User: How does this nanobody sit on its target, a DUF1292 domain-containing protein from Eubacteriales?

Target: MEEYEVIRIPVSDGTEKEFAIMDTFTVEEKHYMAVSLIEEDEIQEGVYLYRYRDAEDGDIVVEQITEPAEYKRVSRAYEAR

Starting nanobody: QVQLVESGGGLVQAGGSLRLSCAASGSAFRSLRFGWYRQAPGKQRDFLAVINILGGTKYADSVKGRFTISRDNAKNTAYLQMNSLKVEDTAVYYCAARETGSSDETYWGQGTQVTVSS

Modelled complex:
Amino acid sequence: MEEYEVIRIPVSDGTEKEFAIMDTFTVEEKHYMAVSLIEEDEIQEGVYLYRYRDAEDGDIVVEQITEPAEYKRVSRAYEAR
Amino acid sequence: QVQLVESGGGLVQAGGSLRLSCAASGSAFRSLRFGWYRQAPGKQRDFLAVINILGGTKYADSVKGRFTISRDNAKNTAYLQMNSLKVEDTAVYYCAARETGSSDETYWGQGTQVTVSS
């Protein structure tokens, strides 16, 4: 496995999954990350986009991008990188 | 489990500099965020600085501009560069680590003594 930063994110089934952070970038003053699922120590195909912000204790809080227009805009920005 | 070992403490004259190291061993260093704290005798442990997995930092007002936290993922080590040291910086300095994306357990080192003489 390449050396990527790893973050744990709660997913819809109530569990936490590990994701490799493939990229970070800014669109219209908001912070985003592109992540890929890690299973059995292998980075899986596919990229998910999340908004993130820094928390008070130095944690990183990820938020789903629920607005379709925002997701499309951020996806285009990621693809241009 | 994550084990943290601080080093680099010692005696230094006021106005001097020290660099503390915090070597992490155990699982998944890359998922950790690191913090530095200090505790003088008879006082509560004070927050100094934190660095996240993306390199973002925050500092306590009392050390801003004098202390710099950093990390070297290849060496599994976090650092605290302390410049312009003052007698009131005398304390035991502790490294702390937590998993990113979860507010679970805080791992603590044993501490390293820093003594600043006038």

Reply: Numbering each chain sequentially, binder R30, R33 and R98 form salt bridges with the target's acidic loops, around E3 and D57. Binder I53, L54 and T100 gather around the target's hydrophobic I60. All structures and binding effects here are computed estimates, untested by experiment.

User: Where does a variant with R30P and R33N in CDR1 land?

Reply: On par in the predictions, so the start remains the running best. P30 gives up salt bridges to target E3 and E5. N33 trades those with target D57 and D59 for a hydrogen bond to D59. These charge pairs seem dispensable at this stage.

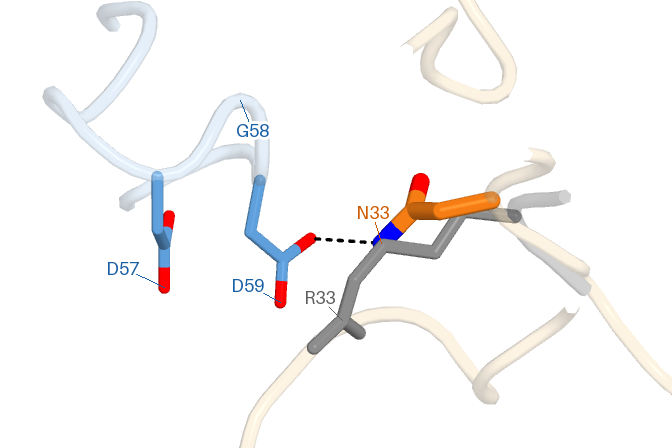
R33N beside target D57, G58 and D59, with the old side chain gray, the new orange and target residues blue. These views use one predicted model apiece and draw its polar contacts as dashes; the discussion ignores those that don't recur across predictions.

User: Is N52E in CDR2 with T100W in CDR3 an improvement?

Reply: No, a large predicted step backward, with no reliable pose. Binder N52 hydrogen-bonds to target D54, which might repel glutamate. Tryptophan may crowd T100's place against target I7 and I60.

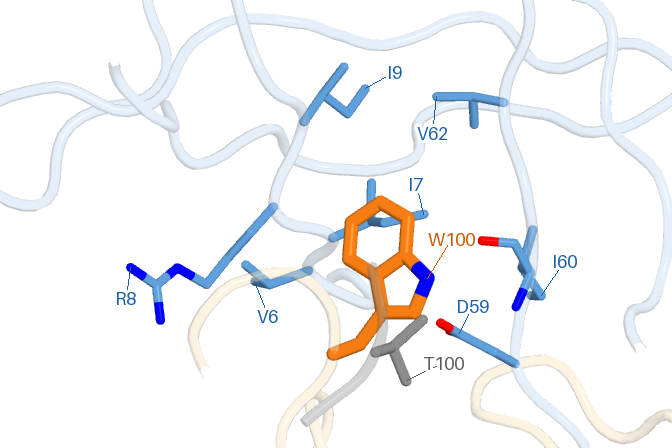
T100W overlaid on the earlier pose, near target I7 and I60.

User: Would T100I with G101S, both in CDR3, mature affinity?

Reply: No, predicted affinity erodes sharply, and placement becomes uncertain. Isoleucine removes T100's hydroxyl, while serine adds a side chain where binder G101's backbone bonds to target D59. Either could be responsible.

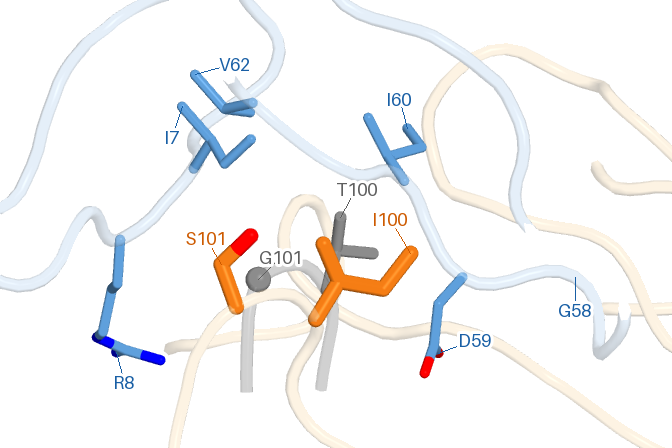
T100I and G101S near target I7, D59 and I60.

User: Does binding rise after L54W in CDR2 with G101N?

Reply: Yes, it rises in the model, making this the running best. W54 keeps leucine's contacts with target I21, T24, Y52 and I60, and adds E5 and M33. N101 retains the backbone bond to target D59, nestles against I7, V61 and V62, and hydrogen-bonds to the backbones of R8 and V62. An amide suits such exposed backbone groups, though either swap may drive the gain.

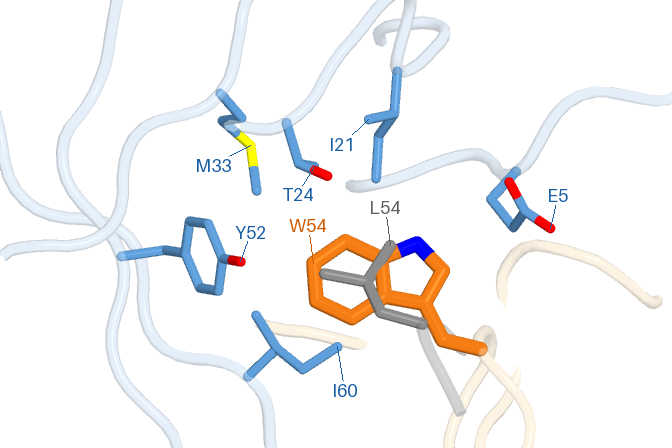
L54W among target E5, I21, T24, M33, Y52 and I60.

User: Are W54Q and CDR3's R98G expected to increase affinity?

Reply: No, a decrease is expected, without a dependable pose. Polar glutamine probably suits W54's largely hydrophobic patch poorly. Binder R98 only grazes target D57 here, but glycine could loosen the loop.

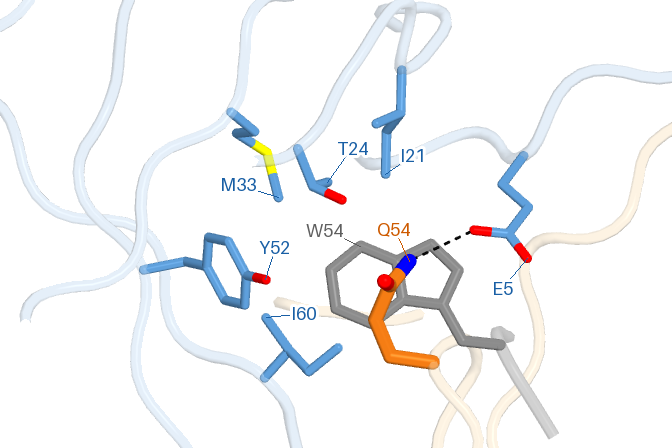
W54Q near target I21, M33, Y52 and I60.

User: Would skipping R30D with CDR3's S102A mean missing a better binder?

Reply: No, predicted binding declines steeply, and the pose is unresolved. Binder R30 bonds to target Y4's backbone, and aspartate brings negative charge to that acidic stretch. Alanine cannot reproduce binder S102's hydrogen bond to target E16.

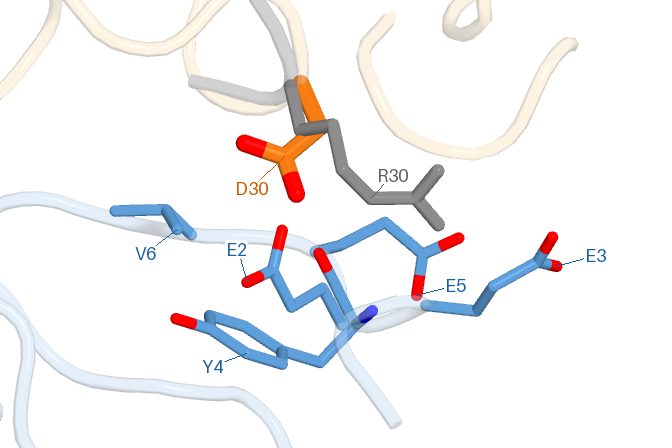
R30D overlaid on the earlier pose, beside target E3, Y4 and E5.

User: Where do R33L, CDR2's K58L and CDR3's S103D land together?

Reply: Far below the running best, by prediction, with no trustworthy pose. Leucine offers neither binder R33's salt bridge to target D59 nor binder K58's bonds to the target backbone at A55 and E56. D103 might also repel nearby target E16.

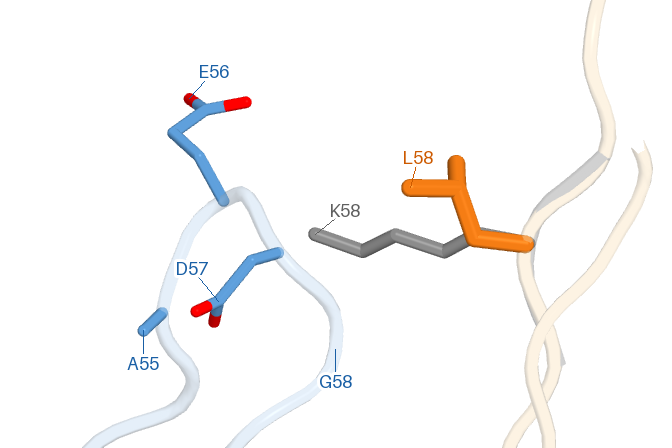
K58L overlaid on the earlier pose, beside target A55 and E56.

User: Do I53K, S102P and S103K improve on the running best?

Reply: No, the model shows a major setback and no settled pose. Binder I53 in CDR2 rests against target E5 and I60, where lysine might bury a charge. Proline removes the S102 hydroxyl that bonds to target E16, which binder S103 only brushes.

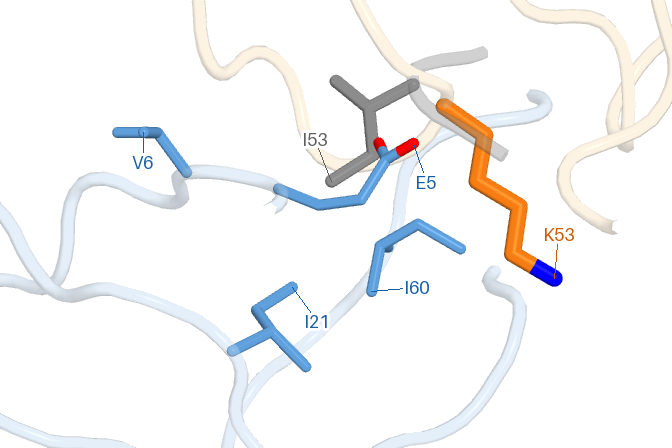
I53K near target E5, V6, I21 and I60.

User: Would A28T in CDR1 with S103G count as affinity maturation?

Reply: Yes, predicted affinity matures, and both swaps join the running best. Binder A28 has no lasting contact, whereas threonine, with both a methyl and a hydroxyl, touches target V6 and hydrogen-bonds to E18. G103 gives up a faint contact with target E16, so any benefit from it is probably indirect.

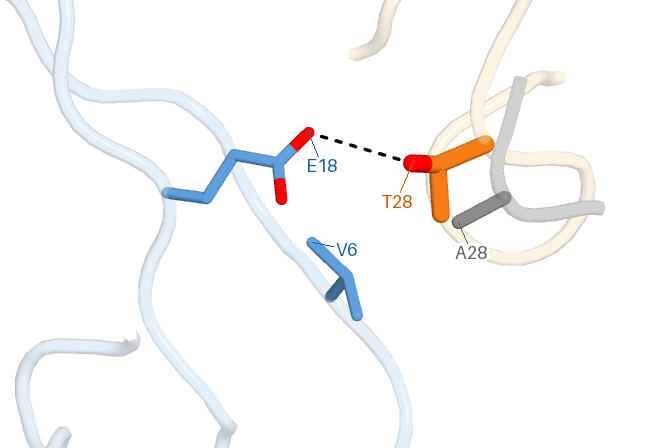
A28T beside target V6 and E18.

User: Does binding rise with E99P and T100I in CDR3?

Reply: No, it falls heavily in the prediction, leaving the pose uncertain. Binder E99 lies against target R8, and T100 against I7 and I60. Proline may distort the loop, though T100I also appears in an earlier poor variant.

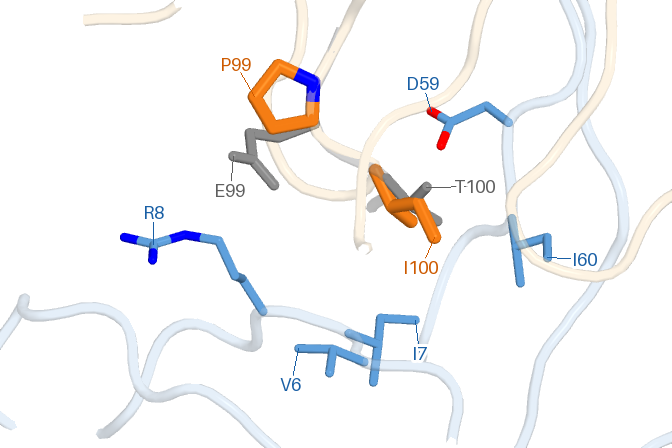
T100I and E99P overlaid on the earlier pose, near target I7, R8 and I60.

User: Should R33I with N101D increase affinity?

Reply: No, a large decrease is expected, with no convincing pose. Isoleucine cannot form binder R33's salt bridge with target D59. Aspartate resembles N101 in shape but lacks its side-chain hydrogen-bond donor, which may matter against the backbones of target R8 and V62.

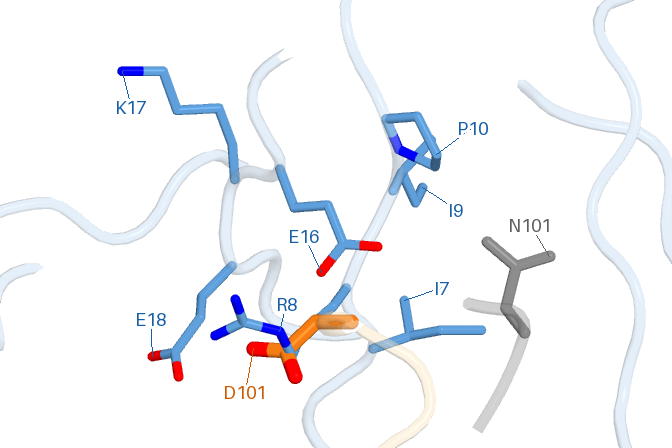
N101D overlaid on the earlier pose, near target I7, R8 and E16.

User: Would skipping F34L, W54L and T106I mean missing a better binder?

Reply: Yes, this variant is predicted to bind better and becomes the running best. The restored L54 covers less, touching target T24, Y52 and I60. Binder positions 34 in CDR1 and 106 in CDR3 make no lasting contact before or after. Binder R33 regains its salt bridge to target D57 and K58 its backbone bonds, but the contacts don't reveal which swap helps.

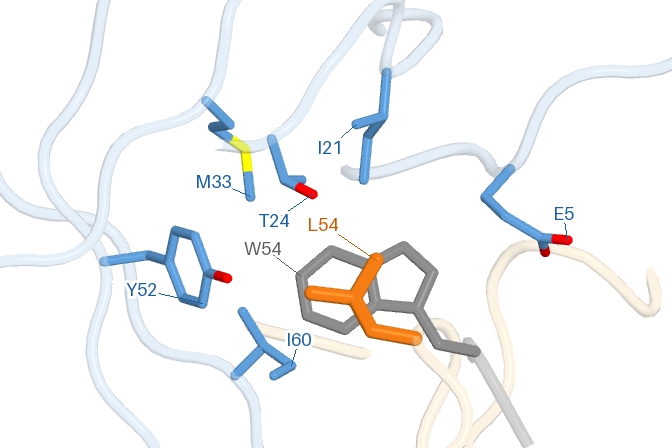
W54L near target T24, Y52 and I60.

User: Where do R30K and S31D in CDR1 land when combined with I53R?

Reply: Far below the running best in the model, without a firm pose. Binder R30 now lies along target E3, Y4 and E5, with a salt bridge and hydrogen bonds that lysine may not reproduce. The other swaps put charges where binder S31 meets target V6 and I53 skims mostly hydrophobic residues.

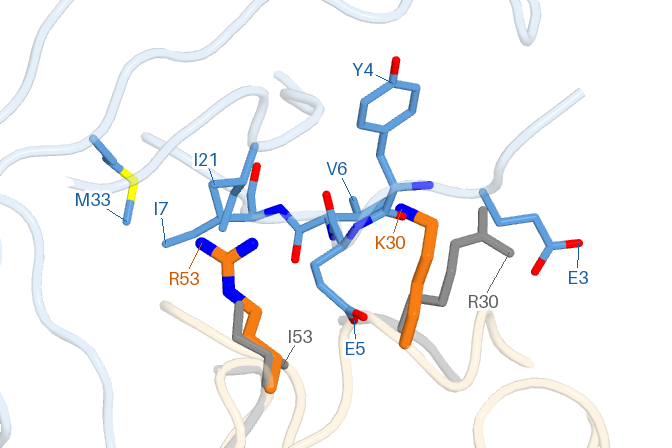
R30K and I53R overlaid on the earlier pose, near target E3, Y4, E5 and V6.

User: Is the T28G, R98N and T100V variant an improvement?

Reply: No, predicted binding drops far, and placement is unclear. The swaps remove the binder side chain touching target V6 and the charge pairing with target D57. Valine matches T100's shape, so the missing hydroxyl is another suspect.

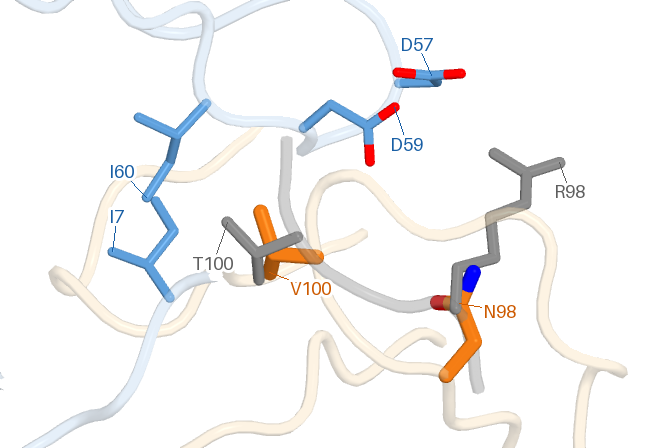
T100V and R98N near target I7, D57, D59 and I60.

User: Would T28N, R30H and T100P mature affinity?

Reply: No, computed affinity erodes badly, with no credible pose. Asparagine lacks T28's methyl for packing against target V6, and histidine is shorter than R30 and mostly neutral beside target E3. Proline could bend CDR3 where it meets target I7 and I60.

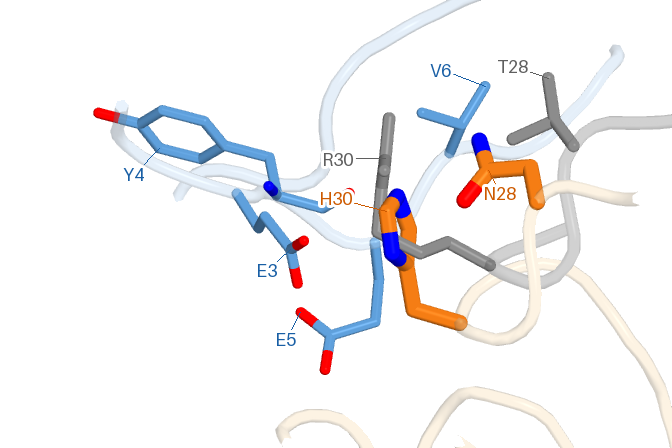
R30H and T28N beside target E3, Y4, E5 and V6.

User: Does binding rise after R30Y with K58H?

Reply: No, predicted binding falls sharply. Y30 still touches target E3 and E5 and keeps the backbone pairing with V6, but loses the E3 salt bridge and the Y4 contacts. H58 bonds to target A55's backbone but no longer to E56's. Losing positive charge against an acidic surface may contribute.

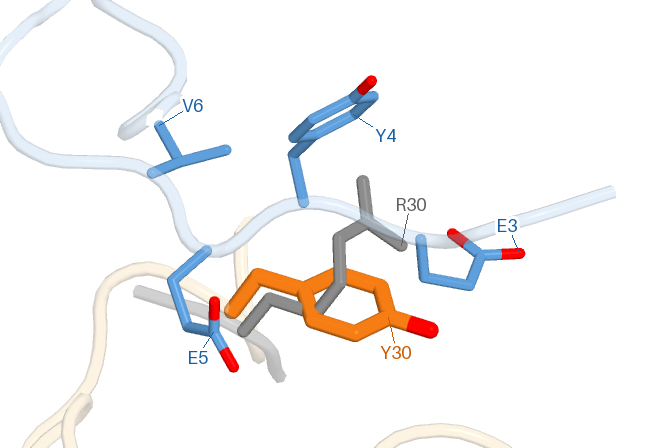
R30Y beside target E3, Y4, E5 and V6.

User: Are K58R and T100F expected to increase affinity?

Reply: No, a steep decrease is expected, and no pose is well supported. Arginine keeps K58's charge but may fit differently against target A55 and E56. Phenylalanine may be too bulky beside target I7 and I60.

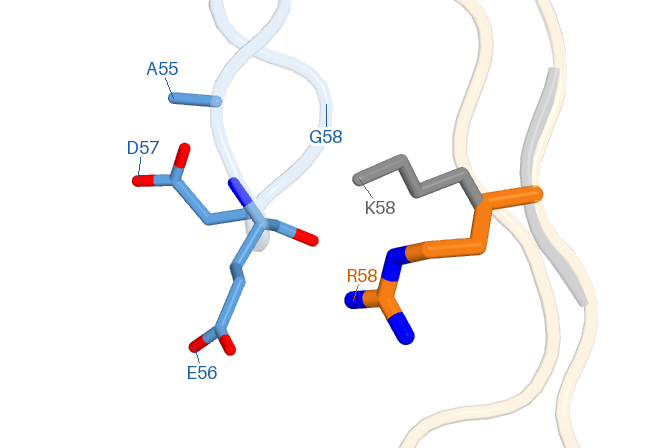
K58R overlaid on the earlier pose, beside target A55 and E56.

User: Which design comes out best overall?

Reply: The one carrying A28T, F34L, G101N, S103G and T106I, with L54 restored. It is predicted to bind far better than the start, with moderate confidence in its interface.

Final nanobody: QVQLVESGGGLVQAGGSLRLSCAASGSTFRSLRLGWYRQAPGKQRDFLAVINILGGTKYADSVKGRFTISRDNAKNTAYLQMNSLKVEDTAVYYCAARETNSGDEIYWGQGTQVTVSS

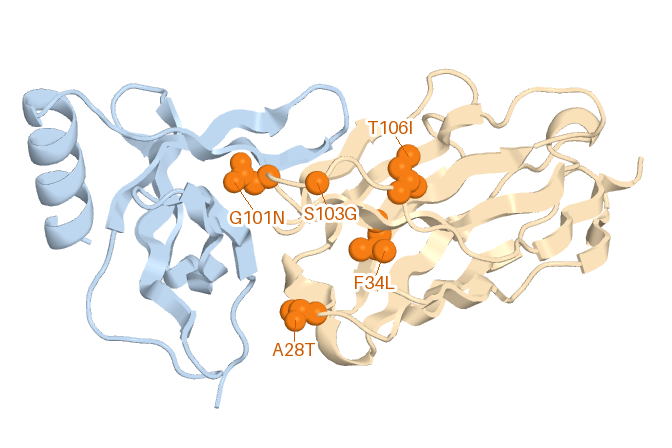
The final complex, with the target pale blue, the binder pale orange and side chains that differ from the start as orange spheres.

User: What does this target want from a binder?

Reply: The predictions favor compact contacts on its strands and positive charges at its acidic loops, though swaps come in groups, so individual roles are inferred.

On the strands, binder T100 sits against target I7 and I60, and N101's amide bonds to the target backbone at R8 and V62. Position 54 suits a hydrophobic residue, leucine or tryptophan, while T28 and S31 cover target V6.

At the loops, the models favor binder R30 by target E3, R33 and R98 by target D57 and D59, and K58 by the target's A55 and E56 backbone. The early tolerance of R30P with R33N shows that not every salt bridge is essential.

They disfavor variants that replace binder T100 or K58, put a charge at 53 or a hydrophobic residue at 33, or bring acidic side chains close to the target's own.